# A minibinder against an HTH hxlR-type domain-containing protein

The target is an HTH hxlR-type domain-containing protein.

Target sequence: MAAAPKNPRPCSIADTLALVGEKYSLLVLREVCLGNGRFDQLVRNTGAPRDILATRLRRLVDAGILDRRPYSERPQRFEYRPTRAGLELEPVLMTLMAWGDRHLHPDGDRPMVIEHVCGHELVPQVTCPACGDAVRHEDLTAHPRVPGWTVTGPTAA

Starting binder sequence: FDFTGNFDEIYEKIKQAADDAFEEYGGDPDVIIELFEKAKEAMAKLSEDEREELKKMLREYGFSV

Modelled complex:
Amino acid sequence: MAAAPKNPRPCSIADTLALVGEKYSLLVLREVCLGNGRFDQLVRNTGAPRDILATRLRRLVDAGILDRRPYSERPQRFEYRPTRAGLELEPVLMTLMAWGDRHLHPDGDRPMVIEHVCGHELVPQVTCPACGDAVRHEDLTAHPRVPGWTVTGPTAA
Amino acid sequence: FDFTGNFDEIYEKIKQAADDAFEEYGGDPDVIIELFEKAKEAMAKLSEDEREELKKMLREYGFSV
Repeated sequence: MAAAPKNPRPCSIADTLALVGEKYSLLVLREVCLGNGRFDQLVRNTGAPRDILATRLRRLVDAGILDRRPYSERPQRFEYRPTRAGLELEPVLMTLMAWGDRHLHPDGDRPMVIEHVCGHELVPQVTCPACGDAVRHEDLTAHPRVPGWTVTGPTAA
Repeated sequence: FDFTGNFDEIYEKIKQAADDAFEEYGGDPDVIIELFEKAKEAMAKLSEDEREELKKMLREYGFSV
């Protein structure tokens, strides 16, 4: 059987993963959102090899997710801060953490707990702003908007 | 970076560059990326035993070799 060309579904999730889906990328964002934006902090806290971390940081800056800023002049040293676009991914990180806590640490110590400014532990929830309901699988209907694609896949012609 | 010469010269140049990148620049990603790319180019010209010796040194500096 000859290899067929691959035309995967056009997808904003896939586009996002092209920016943040490599190993360590979201962990770097996690650390920067905690205020740990110096290179040696990032190496220590993510466990990434230095060459890999440097590549991840360059890509995140090029994608507009992080901002590289000098914090020392002699020698010149840099730190990373999240951009506005980068901060918009922080709720995604909180949802990933909550899922990991429930499914991967059901009886154990949770490595981190986030306190919301309201004084309570943050329990993240995705809601529909039009009605306030929590997003649930059974309430969703997908509408492909790219010609040649249905919910089940590409059209026959 | 100029990682040319015989093995001993290449080894010492890469080691000095890694010391400078770690100690003087605070881990500037652009310096680290260029260092690693040039070190790989130099290693491609070396014997297997020489390459492994350089890889061991680079691992001590935290590179993914």

All structures and effects on binding described here are computed predictions, not laboratory measurements.

## The patch around target D51

Two mutations are made to the starting binder, the first baseline: F36D in helix 2 and S64A in the C-terminal loop. The predicted outcome for binding is a steep decline. In the baseline, binder F36 rests against target D51, while binder S64 lies against target P49 and I52 and hydrogen-bonds to D51 through both backbone and side chain.

The variant cannot be placed reliably on the target. An aspartate would put negative charge beside D51, and alanine lacks the serine hydroxyl, so either mutation could be responsible. The baseline stays.

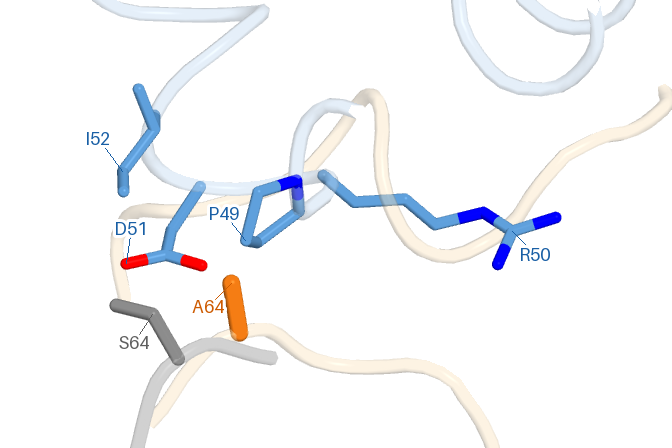
S64A, with the variant laid onto the earlier design's pose, showing the old side chain in gray, the new one in orange and target P49, R50, D51 and I52 in blue. The close-ups each come from a single predicted structure, whose polar contacts are dashed; only those that persist from model to model count as bonds in the text.

## The loop and helix 2 near target F39

The pair E24K, in helix 1, and G27W, in the following loop, is predicted to help binding. Binder G27 only grazes target F39, whereas W27 lies against F39 and R50 and hydrogen-bonds to target D40. Binder F22 loses its packing on R50, and binder P29 its packing on F39.

Position 24 stays peripheral, brushing target P75 and R77 as glutamate and only P75 as lysine. A broad indole ring suits the aromatic F39, but the two mutations share the credit. Both enter the baseline.

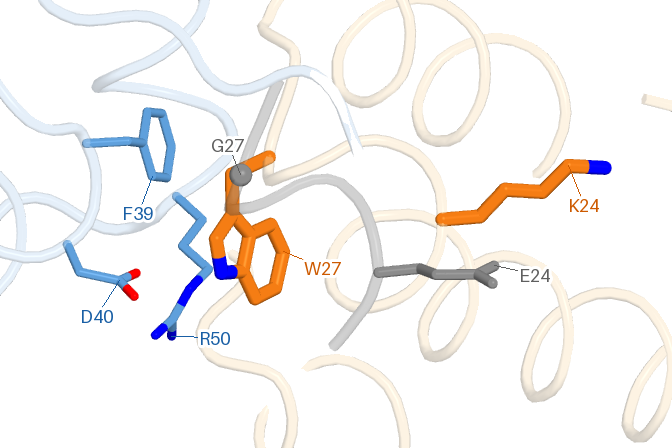
G27W and E24K, with target F39, D40 and R50.

Checked computationally, P29V in helix 2 looks like an upgrade. The proline packs only against target A54, while the valine reaches F39 and L57 as well. Its branched side chain probably fills this nonpolar patch more fully, and V29 is carried forward.

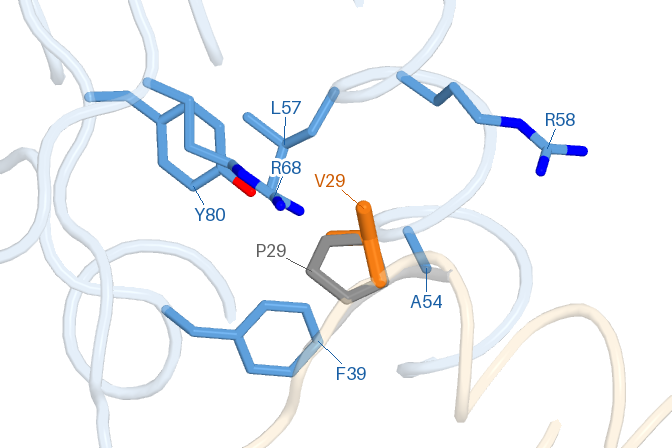
P29V, with target F39, A54, L57, R58, R68 and Y80.

If G26T is made in the loop before helix 2, the binder is expected to bind worse. The glycine skims target Q76 and R77, and the threonine settles against R77, so the contacts do not explain the decline. The loop may need a backbone shape that glycine adopts more easily. G26 is kept.

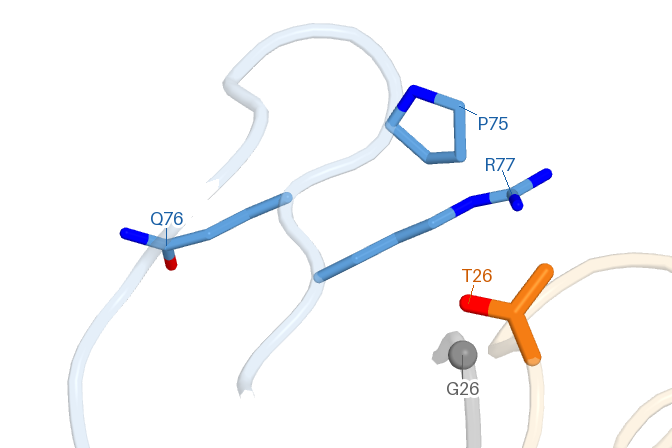
G26T, with target P75, Q76 and R77.

## Along the target helix from R50 to R58

Predicted binding strength for the D30V variant, altered in helix 2, is lower than for the baseline. Binder D30 forms a salt bridge with target R58, whereas valine finds no lasting partner. Losing the charge pair is the likely cost, and the aspartate stays.

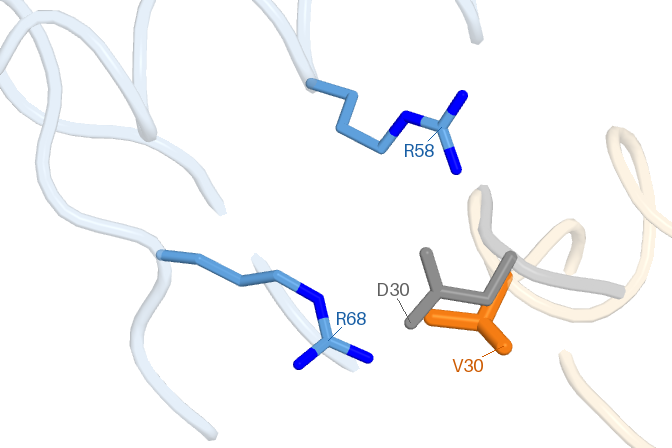
D30V, with target R58 and R68.

Against the target, the F36M variant performs better than the baseline in the prediction. Methionine touches target D51 more lightly than phenylalanine does, but binder I32 now packs against D51 and binder F63 against target R50. The flexible side chain may let these neighbors settle closer. M36 joins the baseline.

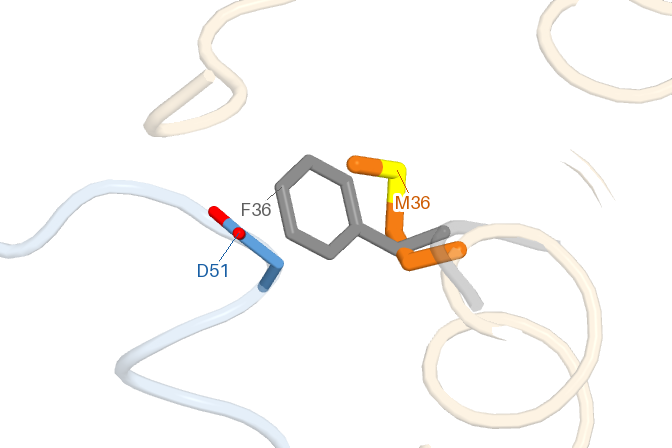
F36M, with target D51.

Three mutations are made together: F22L in helix 1, I32V in helix 2 and G62A in the C-terminal loop. The computed outcome is a large decline in binding. Binder position 22 trades faint contact with target D40 and R77 for faint contact with R50. Binder V32 keeps the isoleucine's partners, target F39, D51 and A54, and adds R50.

Binder A62 preserves the glycine's backbone hydrogen bond with R50, though binder W27 loses its bond to D40. These modest shifts do not account well for so large a drop, and no single mutation can be blamed. None is kept.

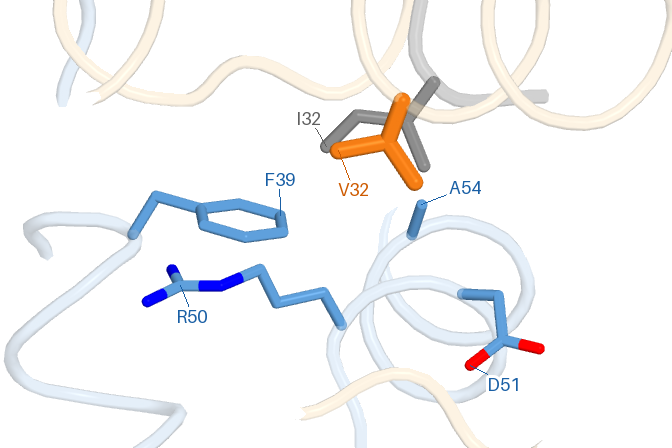
I32V, with target F39, R50, D51 and A54.

## The rim at target P75 and the center at A54

The K24M mutation in helix 1 is predicted to hurt binding. Lysine and methionine both merely brush target P75, so the contacts offer no explanation. A charged side chain may suit this peripheral site better than a nonpolar one. K24 remains.

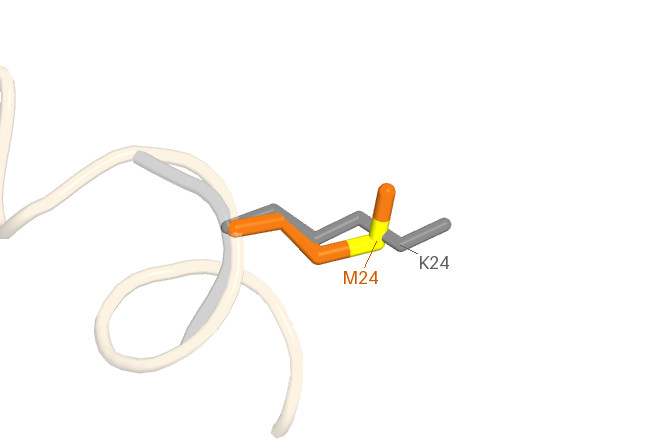
K24M, with no target residue close enough to be drawn.

When modelled, I33P in helix 2 looks like a severe downgrade. Binder I33 lies against target A54 and R58. Proline retains only A54, and binder V29 loses its packing on target F39. Because proline lacks the backbone NH that helps hold a helix together, it may distort helix 2 as well as cover less of the target. The baseline is unchanged.

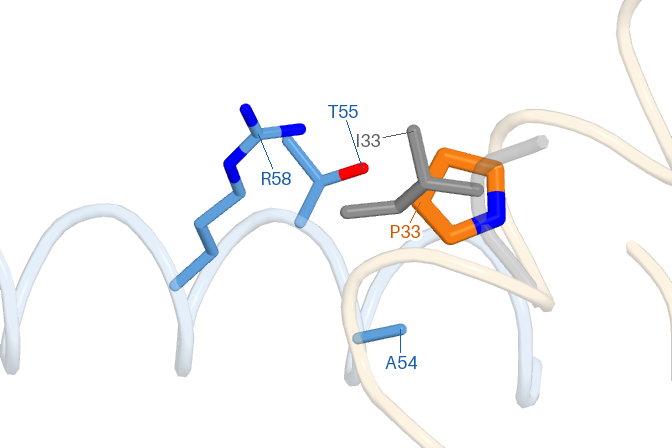
I33P, with target A54, T55 and R58.

If K24E, I33E and M36N are made together, the binder is expected to bind far worse. Binder position 24 loses its light touch on target P75, position 33 exchanges packing on target A54 and R58 for a salt bridge with R58, and position 36 still only grazes target D51.

Elsewhere, binder Y25 gains packing on target P75, and binder V29 gains R58 but loses F39. Binder W27 gives up its hydrogen bond to target D40, and binder F63 its packing on R50. The new salt bridge apparently cannot offset the combined losses, and the set is dropped.

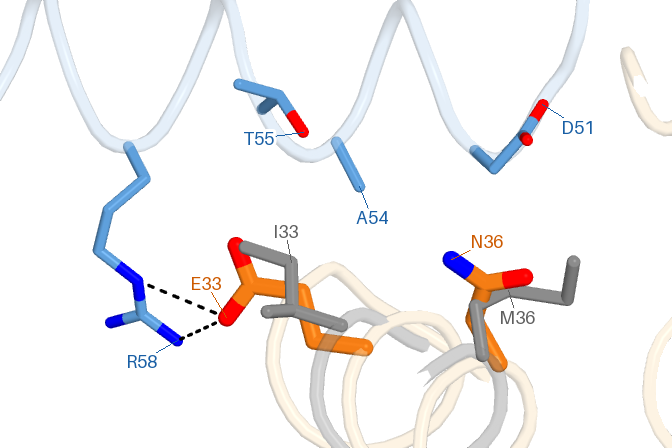
I33E and M36N, with target D51, A54, T55 and R58.

Computed binding strength for M36N alone is lower than for the baseline. Asparagine, like methionine, makes only slight contact with target D51, yet binder W27 again loses its bond to target D40 and binder F63 its packing on R50. A short polar side chain seems to support the surrounding interface less well. The decline is smaller than for the triple variant, suggesting that K24E, I33E or both add to the damage there. M36 stays.

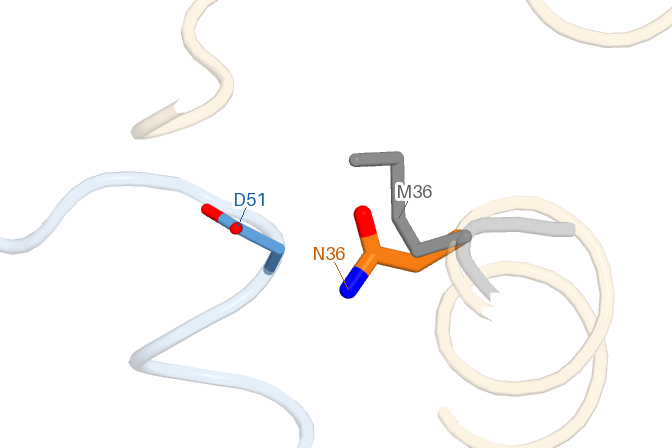
M36N, with target D51.

Against the target, the I32M variant is predicted to perform far worse than the baseline. Binder I32 sits against target F39, D51 and A54, whereas methionine keeps only a glancing contact with A54. Nonpolar character alone appears insufficient, and the site may need a compact, branched shape. The mutation is not kept.

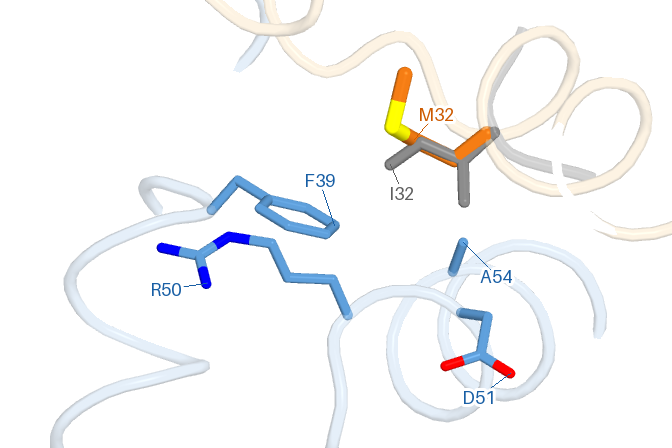
I32M, with target F39, R50, D51 and A54.

## The target arginines and their neighbors

Two loop mutations are made to the binder: D28M and F63D. The predicted outcome for binding is a sharp decline. In the baseline, binder D28 forms a salt bridge with target R68, and binder F63 rests on target R50 and D51.

No dependable binding arrangement emerges for the variant. Methionine cannot form the salt bridge, and aspartate replaces an aromatic ring with negative charge near D51, so both are plausible causes. Neither is retained.

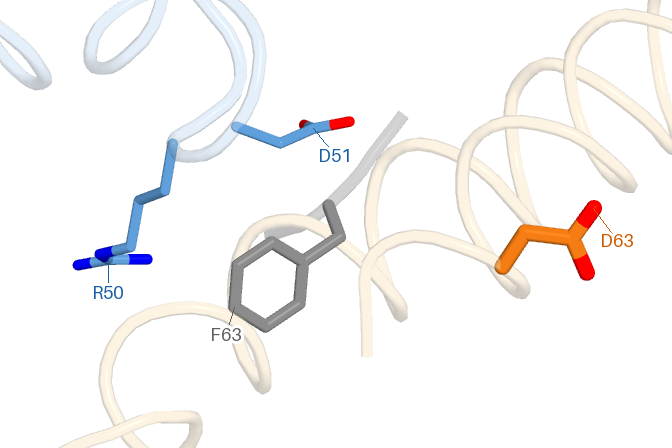
F63D, with the variant laid onto the earlier design's pose, beside target R50 and D51.

The combination of F22D and E23Q in helix 1 with I32L in helix 2 is predicted to help binding. Binder F22 hardly reaches target D40 and R77, while D22 engages R77 through a salt bridge and a backbone hydrogen bond. Position 23 skims target P75 and R77 before and after. Binder L32 keeps target F39 and A54 but gives up D51.

The charge pair is an appealing explanation, although this variant does not isolate it. All three mutations enter the baseline.

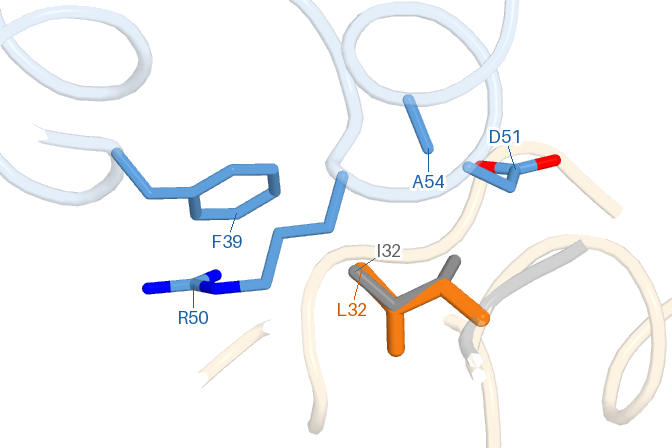
I32L, with target F39, R50, D51 and A54.

Checked computationally, D22T looks like a major downgrade. Threonine loses both the salt bridge and the backbone hydrogen bond to target R77, leaving only a faint contact. This single mutation supports the inference that a carboxylate here anchors helix 1 to the arginine. D22 is kept.

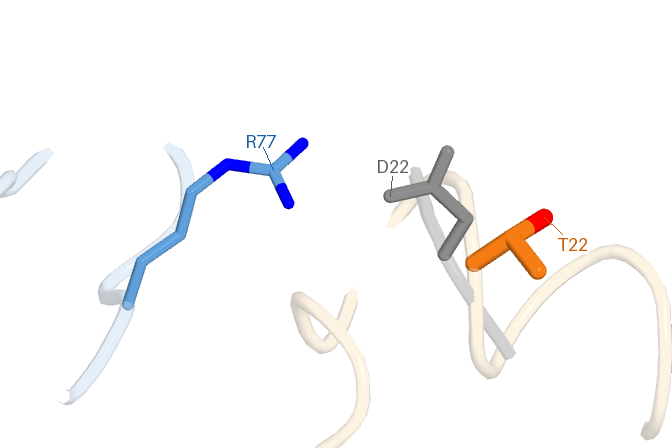
D22T, with target R77.

If Q23R in helix 1 is made with V29L and I33Y in helix 2, the binder is expected to bind much worse. Binder position 23 stays at the fringe of target P75 and R77. Binder L29 adds target R58 and Y80 to the valine's partners. Binder Y33 keeps the isoleucine's packing on target A54, T55 and R58 and adds a hydrogen bond to the A54 backbone.

Binder D30, however, loses a salt bridge that it makes with target R68 in the baseline. The larger side chains may crowd helix 2 out of its preferred position, though the individual effects cannot be separated. The set is rejected.

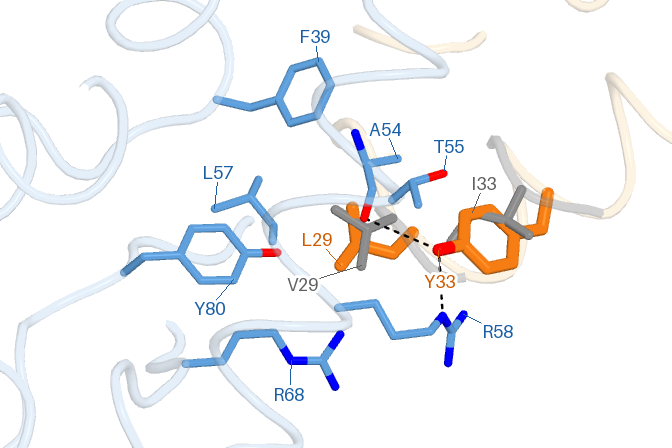
V29L and I33Y, with target F39, A54, T55, L57, R58, R68 and Y80.

## The interface as a whole

The best design carries F22D, E23Q, E24K, G27W, P29V, I32L and F36M. It is predicted to bind far better than the starting binder, and its interface is modelled with confidence.

Best binder sequence: FDFTGNFDEIYEKIKQAADDADQKYGWDVDVLIELMEKAKEAMAKLSEDEREELKKMLREYGFSV

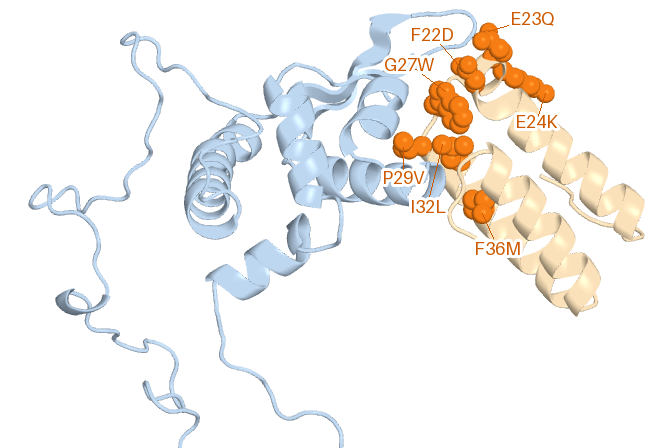
The whole final complex, with the target in pale blue, the binder in pale orange and side chains that differ from the start as orange spheres.

The predictions favor a closely fitted nonpolar center over target F39, A54 and L57. The binder supplies it with an aromatic W27 and branched aliphatic side chains at V29, L32 and I33. Around this center, acidic residues meet target arginines: binder D22 pairs with R77, and binder D30 with R58 and R68.

At target P49 to I52, the favored design uses backbone hydrogen bonds from binder Y61 and G62, packing from F63, and both packing and hydrogen bonds from S64. Methionine is preferred to phenylalanine or asparagine at binder position 36, glycine to threonine at 26, and lysine to methionine at 24.

The predictions argue against removing the binder's carboxylates at 22 or 30, and against methionine at 32 or proline at 33. Less certainly, because the evidence comes from combined mutations, they also discourage acidic side chains beside target D51 and extra bulk at binder positions 29 and 33 together.